The target is a cupin domain-containing protein from Alcaligenes xylosoxydans xylosoxydans.

Target sequence: MHGWSRIELAPLLKRRVFSSTQPAETRERVSEALKEHRLTWKGGRVDAELNRARFGALSVCTLRYGAEVHIEPDRLQDFMLVQVPLRGRARIECGTDCVDAHPDCAAVIAPNRALKLHWEAGCEQLLLKIPRGKLEAIGHRIFGDAAARPPGLQPRATPG

Starting nanobody, numbered sequentially along the chain: QVQLVESGGGSVQAGGSLRLSCAASGSTSSIKSMAWFRQAPGKGREGVAVIFEIKLYTDAVKGRFTISQDNAKNTLYLQMNSLKPEDTAMYYCAAQNKDIVIFGGSVPERFQYWGQGTQVTVSS

Predicted structure:
């Protein structure tokens, strides 16, 4: 299946929402674009970039902070979140569950969950927000007819 | 405690189909996701498909296998079509009560409940 090749990253990388080296601006701009959150800067140089595109009801983003961060977003009541590390490693805490995510894996989180996210310096994520009311339709088109995200996250041209 | 019992395995020629079932019983309301894993002789246990609020498949089976659940979510199915000799393995049903589903790697340690397995053999 060629599901992720139909969500090409090149057009997404041209959809810059913002870039910033300022912690306060970064927090505000991510909050405006994605979700209100508590952000704690743990070290390193801030070099943040957010790109965002919509494909129907699906929201697809790439996000990096440059620096190491801890993130506590407000609950995503209306969305399922898929996190796919493009670079670096992240830790995800959800209730008593705790996992380390890295580029070989996608993390899928149901709507309305309290999260704590720990991104190492240089971590960059592909984020998919799937609306709760559209889970069946969108999931079927992206995940149900297609297998899991292919190994690696590099875009590939789809024949035809 | 959750108990899982697989059925539906067997032998089939390449290109054939099989449908696996997994009956779940016990404290099933705590289950957050279920999956099929497989283990070929001499190999590690690998994920095949996961059902959560959406369905996820590995590249090896996408387009050929379909994971599903009944309405009560106490029976898990794996419809396997266009079977190949490399699909020969012991197939296991697994369940977890965790809120995060990791997919793309082999993560059997994240699942708390396992069935005893059902053998699928695909001859050429």
């Amino acid at each position: 299946m060629h599901g992720w090749s139909r969500i090409e990253l090149a057009p997404l990388l041209k959809r810059r929402v913002f870039s910033s080296t300022q912690p306060a601006e970064t927090r505000e701009r991510v909050s405006e674009a994605l979700k209100e959150h508590r952000l704690t800067w743990k070290g390193g140089r801030v070099d943040a970039e957010l790109n965002r595109a919509r494909f129907g009801a699906l929201s697809v983003c790439t996000l990096r902070y440059g620096a190491e961060v801890h993130i506590e977003p407000d609950r995503l009541q209306d969305f399922m979140l898929v996190q796919v590390p493009l670079r670096g490693r992240a830790r995800i805490e959800c209730g008593t569950d705790c996992v380390d995510a890295h580029p070989d894996c996608a993390a899928v989180i149901a709507p309305n969950r309290a999260l704590k996210l720990h991104w190492e310096a240089g971590c960059e994520q592909l984020l998919l927000k799937i609306p709760r009311g559209k889970l069946e339709a969108i999931g079927h088109r992206i995940f149900g007819d297609a297998a899991a995200r292919p190994p690696g996250l590099q875009p590939r041209a789809t024949p035809g | 405690q959750v108990q899982l019992v697989e059925s539906g395995g067997g032998s089939v020629q390449a290109g054939g189909s099989l449908r696996l079932s997994c009956a779940a019983s016990g404290s099933t309301s705590s289950i957050k996701s279920m999956a099929w894993f497989r283990q070929a002789p001499g190999k590690g246990r690998e994920g095949v498909a996961v059902i959560f609020e959406i369905k996820l498949y590995t590249d090896a089976v996408k387009g050929r296998f379909t994971i599903s659940q009944d309405n009560a979510k106490n029976t898990l199915y794996l419809q396997m079509n266009s079977l190949k000799p490399e699909d020969t393995a012991m197939y296991y049903c697994a369940a977890q009560n965790k809120d995060i589903v990791i997919f793309g790697g082999s993560v059997p340690e994240r699942f708390q409940y396992w069935g005893q397995g059902t053998q699928v053999t695909v001859s050429s």

All structures and binding effects described here are computed predictions rather than measurements.

The first variant pairs L56F in CDR2 with F103L in CDR3, and predicted affinity increases. L56 rested only on target F143, whereas the larger F56 also reaches W4 and V108. L103 keeps the backbone hydrogen bond to target A106 and adds packing on the same W4 and V108. Binder V50 and T58 also settle against W4, and binder D59 forms a backbone hydrogen bond with target G3. Broader hydrophobic burial probably accounts for the gain, though neither swap can be credited alone. This variant becomes the parent.

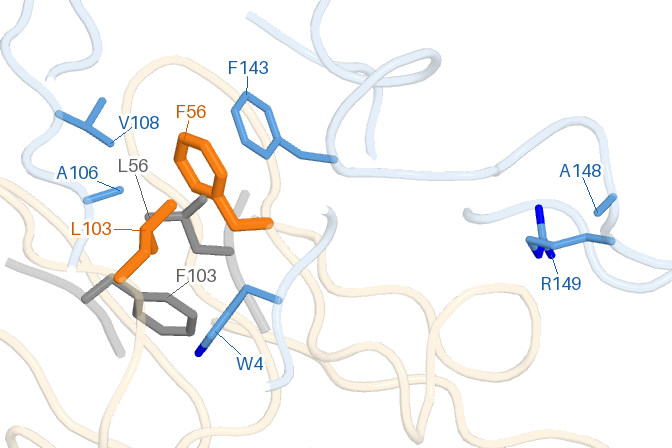
F103L and L56F near target W4, A106, V108 and F143, with old side chains gray, new ones orange and target residues blue. Dashes in these pictures mark polar contacts in a single prediction; the discussion ignores those that don't recur across predictions.

I102V, in CDR3, leaves predicted affinity essentially unchanged. The shorter valine still packs on target V99 and C105 but gives up A107, a contact that seems to matter little. The parent keeps I102.

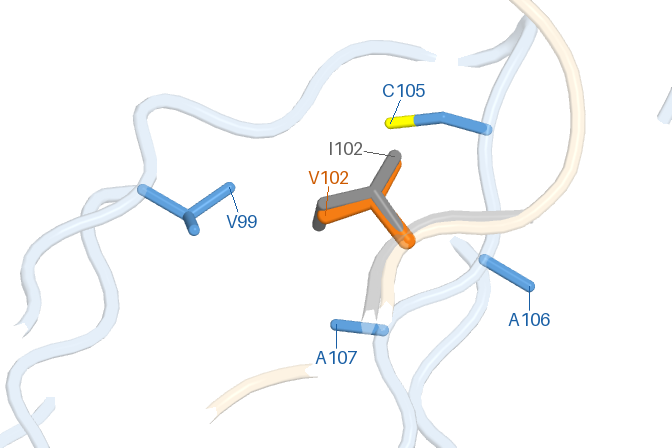
I102V beside target V99, C105, A106 and A107.

Combining F56L, T58A and K98R brings a predicted loss. The binder shifts, L56 only grazes target V108, and the W4 contacts of binder positions 50, 56 and 58 disappear, along with the bond to target G3. R98 in CDR3 gains a salt bridge with target D97, apparently too little to offset the lost packing. The parent stays.

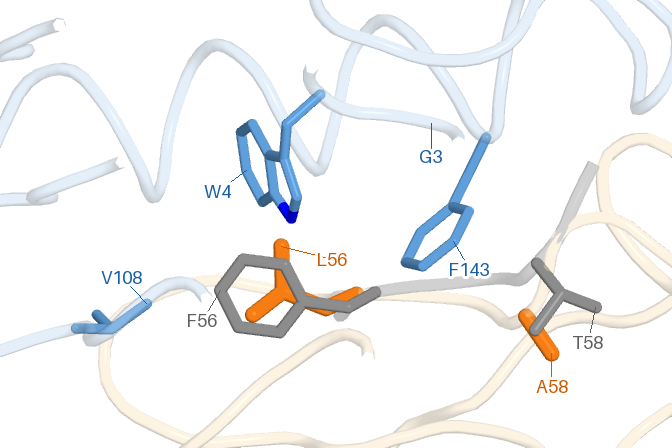
F56L and T58A with target G3, W4, V108 and F143.

With F56Y, L103W and G104S, predicted affinity decreases sharply. Y56 and W103 both lie against target F143, but neither holds W4 or V108 as its predecessor did. The backbone bond to target A106 survives, and binder S104, replacing a loosely touching glycine, hydrogen-bonds to the backbone of target D104. The extra bulk and polarity may fit this hydrophobic patch poorly, and the swaps are dropped.

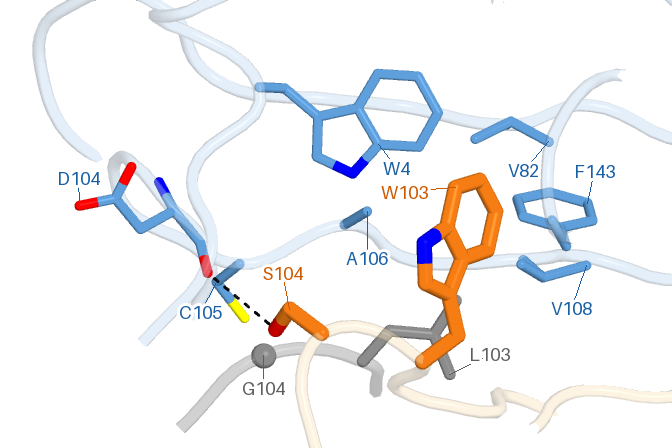
L103W and G104S near target W4, D104, A106, V108 and F143.

E53G, alone in CDR2, gives a predicted gain. The glutamate lay against target M80, A110 and P111, while glycine hardly touches the target. As the binder shifts, its F52 picks up M80, and its D99 gains a backbone hydrogen bond to target A110 and packing on R113, although positions 54 and 56 lose target F143. Removing a charge from nonpolar surroundings, and freeing the loop to reseat, plausibly explains the result. This is the new parent.

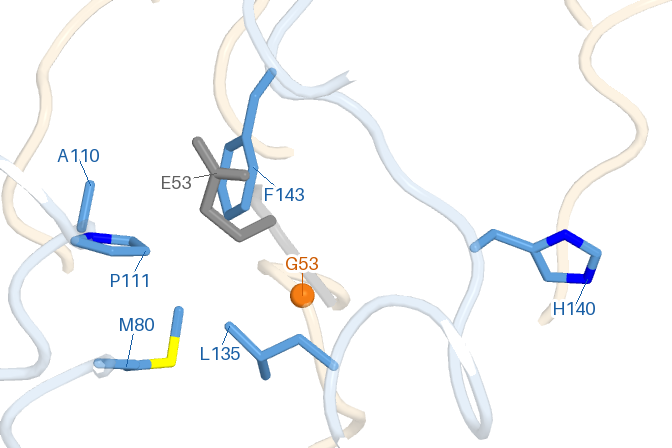
E53G among target M80, A110, P111 and L135.

Next come I54L, Y57F and T58S, all in CDR2, and predicted affinity increases. In a shifted pose, L54 lies among target M80, I130, L135 and F143, where isoleucine had touched I130 and I138. Binder F56 regains F143, S58 packs on target P150 instead of W4, and position 57 remains peripheral. Binder I102 loses target C105. Leucine's fit in the hydrophobic cluster is an attractive explanation, but no variant isolates it. All three swaps are carried forward.

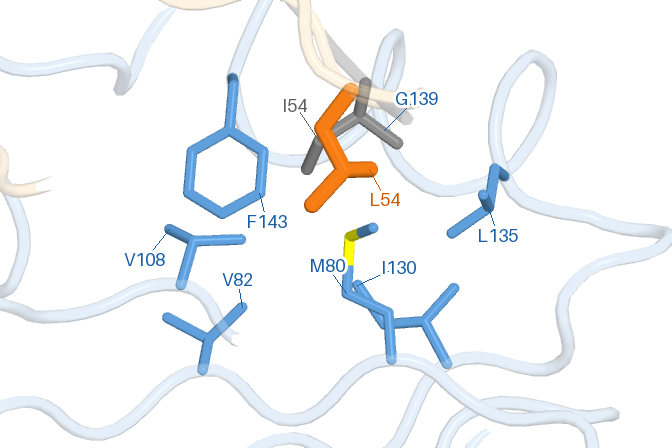
I54L with target M80, I130, L135 and F143, the old binder laid onto the new pose.

The CDR3 pair I100N and S106N produces a large predicted loss. I100 sat against target I92, C94, V99 and I109. In a different pose, the asparagine keeps only I109 and hydrogen-bonds to target D97. Binder position 106 has no stable contact before or after, so a polar amide in a greasy site is the likelier cause. The parent is retained.

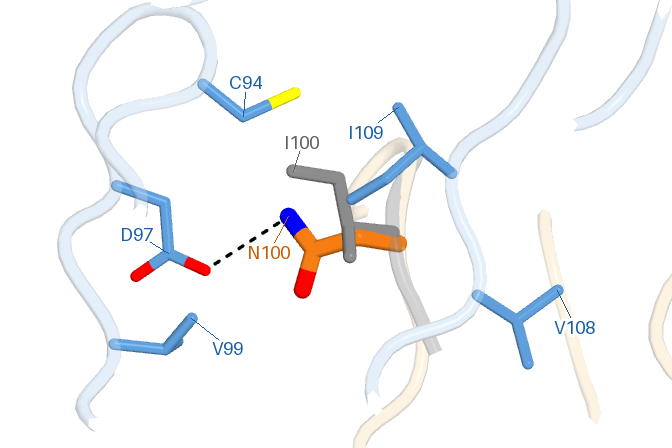
I100N near target C94, D97, V99 and I109, the old binder laid onto the new pose.

For V50M in CDR2 with G105S in CDR3, predicted affinity decreases. Binder V50 packed on target P151, but methionine finds no lasting partner as the pose shifts. Binder G105 made a backbone hydrogen bond with target G152, and serine bonds to target D104 instead. Both swaps loosen the hold on the target's C-terminal loop, which may explain the loss, and neither is kept.

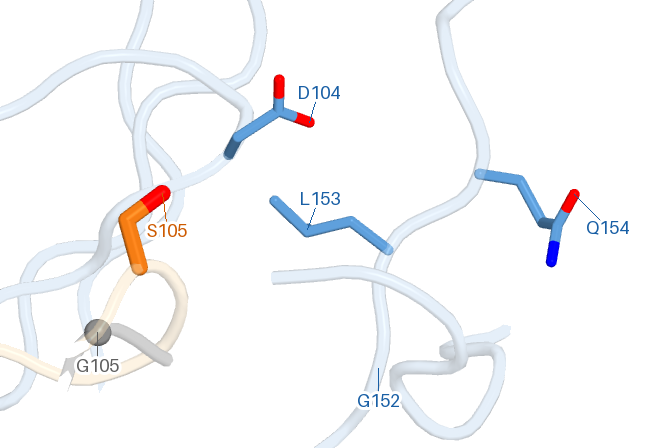
G105S with target D104, G152 and L153.

V107Y, in CDR3, makes no appreciable difference to predicted affinity. Valine had no consistent contact, and tyrosine reaches target C105 in a different pose. The added contact brings no evident net benefit, so the parent stands.

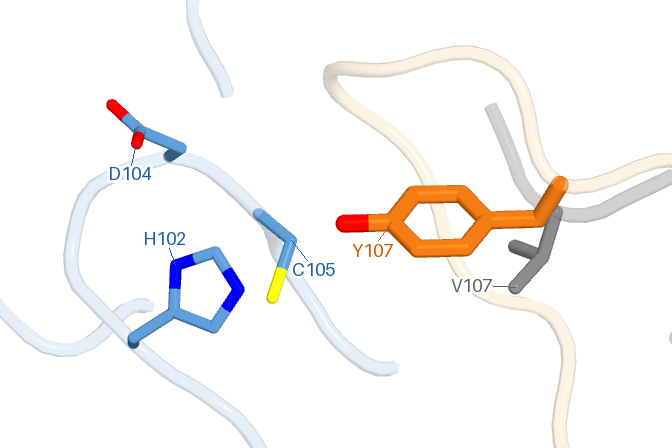
V107Y near target H102, D104 and C105, the old binder laid onto the new pose.

A large predicted loss follows S58Y. Serine fitted against target P150, but the tyrosine makes no stable contact, suggesting that the ring is too big for this spot. The binder shifts and its D99 loses target A110, which a new salt bridge between binder K55 and target E136 does not appear to make up for. S58 stays.

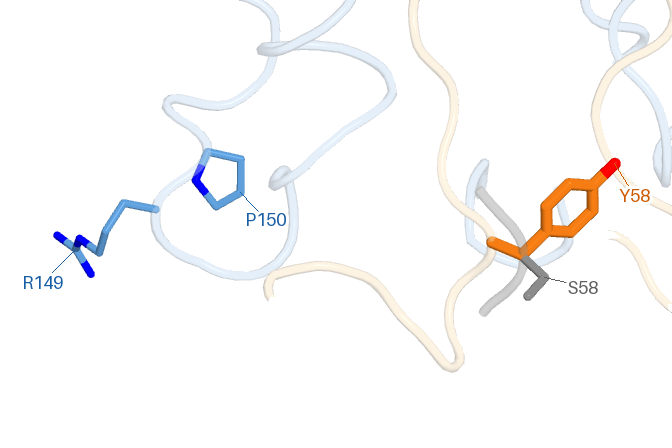
S58Y beside target R149 and P150.

G53N together with F56N lowers predicted affinity steeply. N53 packs on target L135, which glycine only brushed, but N56 gives up the ring's contacts with target V108, F143 and A148. In the shifted pose, binder L54 also leaves target M80 and I130, and binder D99 loses its bond to A110. Two polar side chains probably disrupt the hydrophobic face of CDR2, and the parent is unchanged.

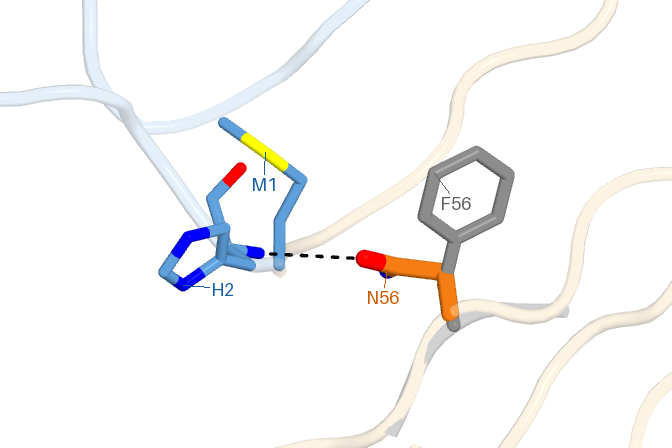
F56N with target M1 and H2, the old binder laid onto the new pose.

The variant carrying L54T, D59N and S106L shows a large predicted loss. The small, polar T54 merely skims the cluster that leucine occupied. Neutral N59 trades the salt bridge with target R149 for contact with G144, and binder position 106 stays clear of the target. The pose shifts, and CDR3 loses packing on target I109 and A110. Either CDR2 swap could be responsible, and the variant is set aside.

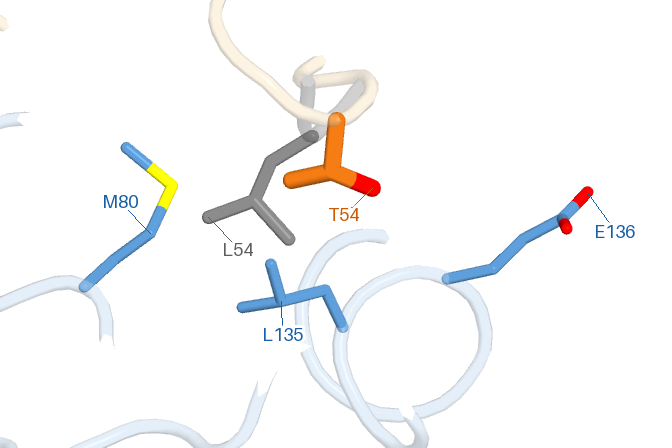
L54T near target M80, L135 and E136, the old binder laid onto the new pose.

With I100M and S106I, predicted affinity falls markedly. Methionine keeps all of isoleucine's partners and adds target D97, while binder I106 makes no steady contact. The pose shifts and binder D99 loses its packing on target A110, but the contacts do not explain so large a drop. The parent remains.

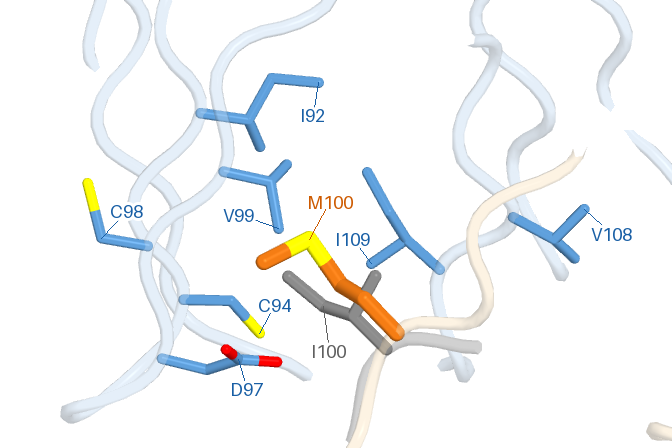
I100M among target I92, C94, D97, V99 and I109.

K98N on its own causes a large predicted loss. Lysine and asparagine both pack on target D97, and the pose shifts, so the contacts say little about why. Losing a positive charge beside the aspartate may be the reason, which would also fit the salt bridge that arginine formed here. K98 is kept.

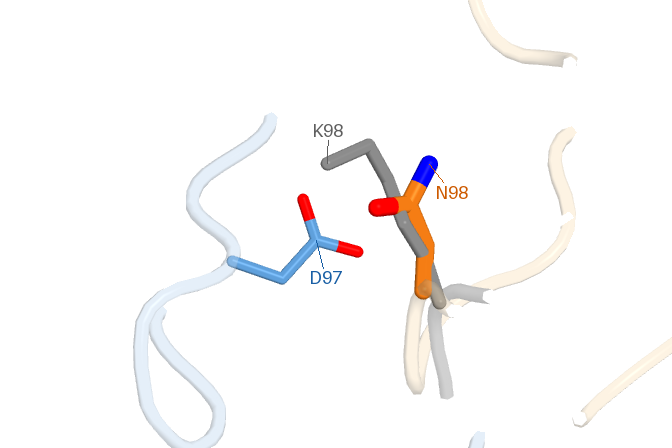
K98N beside target D97.

Pairing D99V with S106L decreases predicted affinity greatly. Binder D99 made a salt bridge with target R113 and a backbone hydrogen bond with A110, while S106 had no stable partner. The variant cannot be placed reliably on the target, so its contacts are unknown. Loss of the charge pair is a reasonable suspect, although every variant that alters binder S106 also fares poorly. The parent is kept.

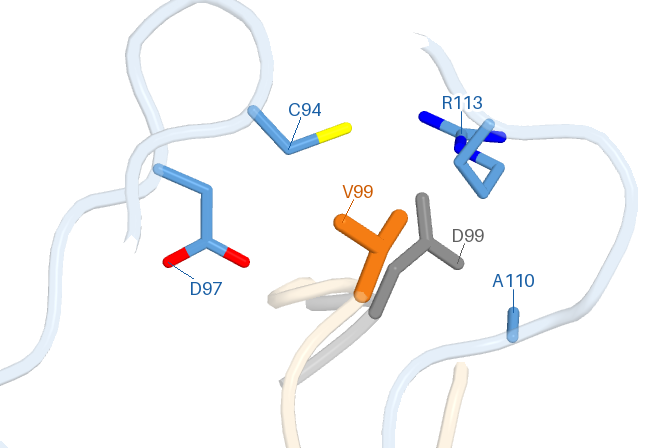
D99V with target C94, D97, A110 and R113.

F57Y with G105R results in a predicted loss. In a shifted pose, Y57 packs on target G144, where phenylalanine had only brushed A148 to P150. Binder R105 loses glycine's backbone bond to target G152 and barely reaches its new neighbors. The same bond vanished with serine, hinting that this position suits glycine. Neither swap is adopted.

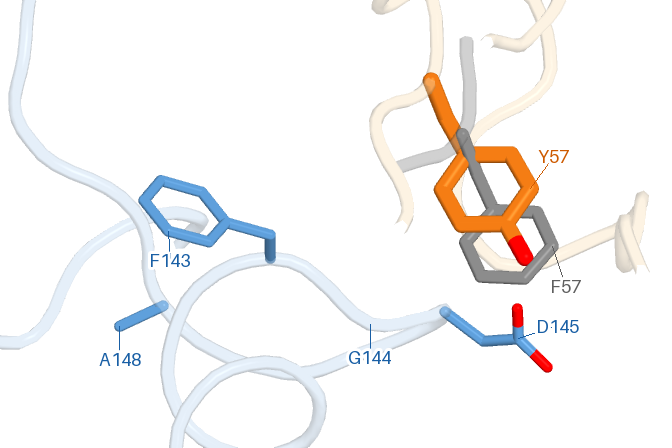
F57Y near target F143, G144, D145 and A148.

The best design overall carries E53G, I54L, L56F, Y57F, T58S and F103L, with a large predicted gain over the start and a confidently modelled interface.

Final sequence: QVQLVESGGGSVQAGGSLRLSCAASGSTSSIKSMAWFRQAPGKGREGVAVIFGLKFFSDAVKGRFTISQDNAKNTLYLQMNSLKPEDTAMYYCAAQNKDIVILGGSVPERFQYWGQGTQVTVSS

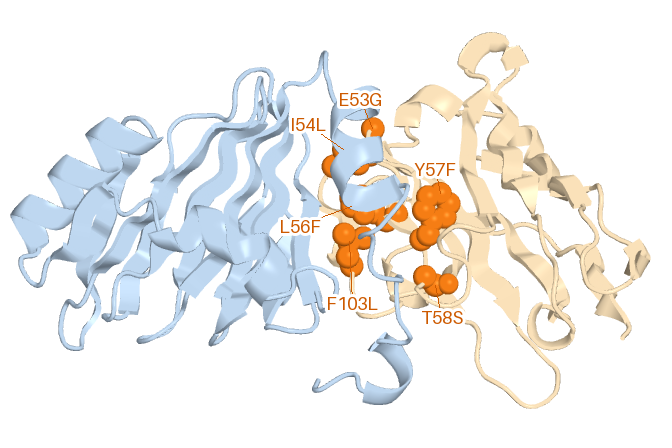
The whole final complex, with the target pale blue, the binder pale orange and side chains that differ from the start as orange spheres.

The predictions favor a binder that covers this target's hydrophobic strands and neighboring helix with two loops. In CDR2, that means aromatic F52 and F56 around target V108, L54 against target M80, I130, L135 and F143, glycine at 53, and compact V50 and S58 against target P151 and P150. In CDR3, binder D99, V101 and L103 make backbone bonds to target A110, V108 and A106, binder G105 bonds to target G152, and I100 supplies a branched hydrophobe against target I92, C94, V99 and I109. Complementary charges complete the site: binder D99 with target R113, binder D59 with target R149, and binder K98 and R110 near target D97.

Binder positions 102 and 107 tolerate the swaps tried. The predictions argue against tyrosine at 58 and asparagine at 98. Less certainly, because those swaps came in combination, they also disfavor polar side chains at 54, 56 and 100, tryptophan at 103, removal of the acids at 59 and 99, and replacement of G105 or S106.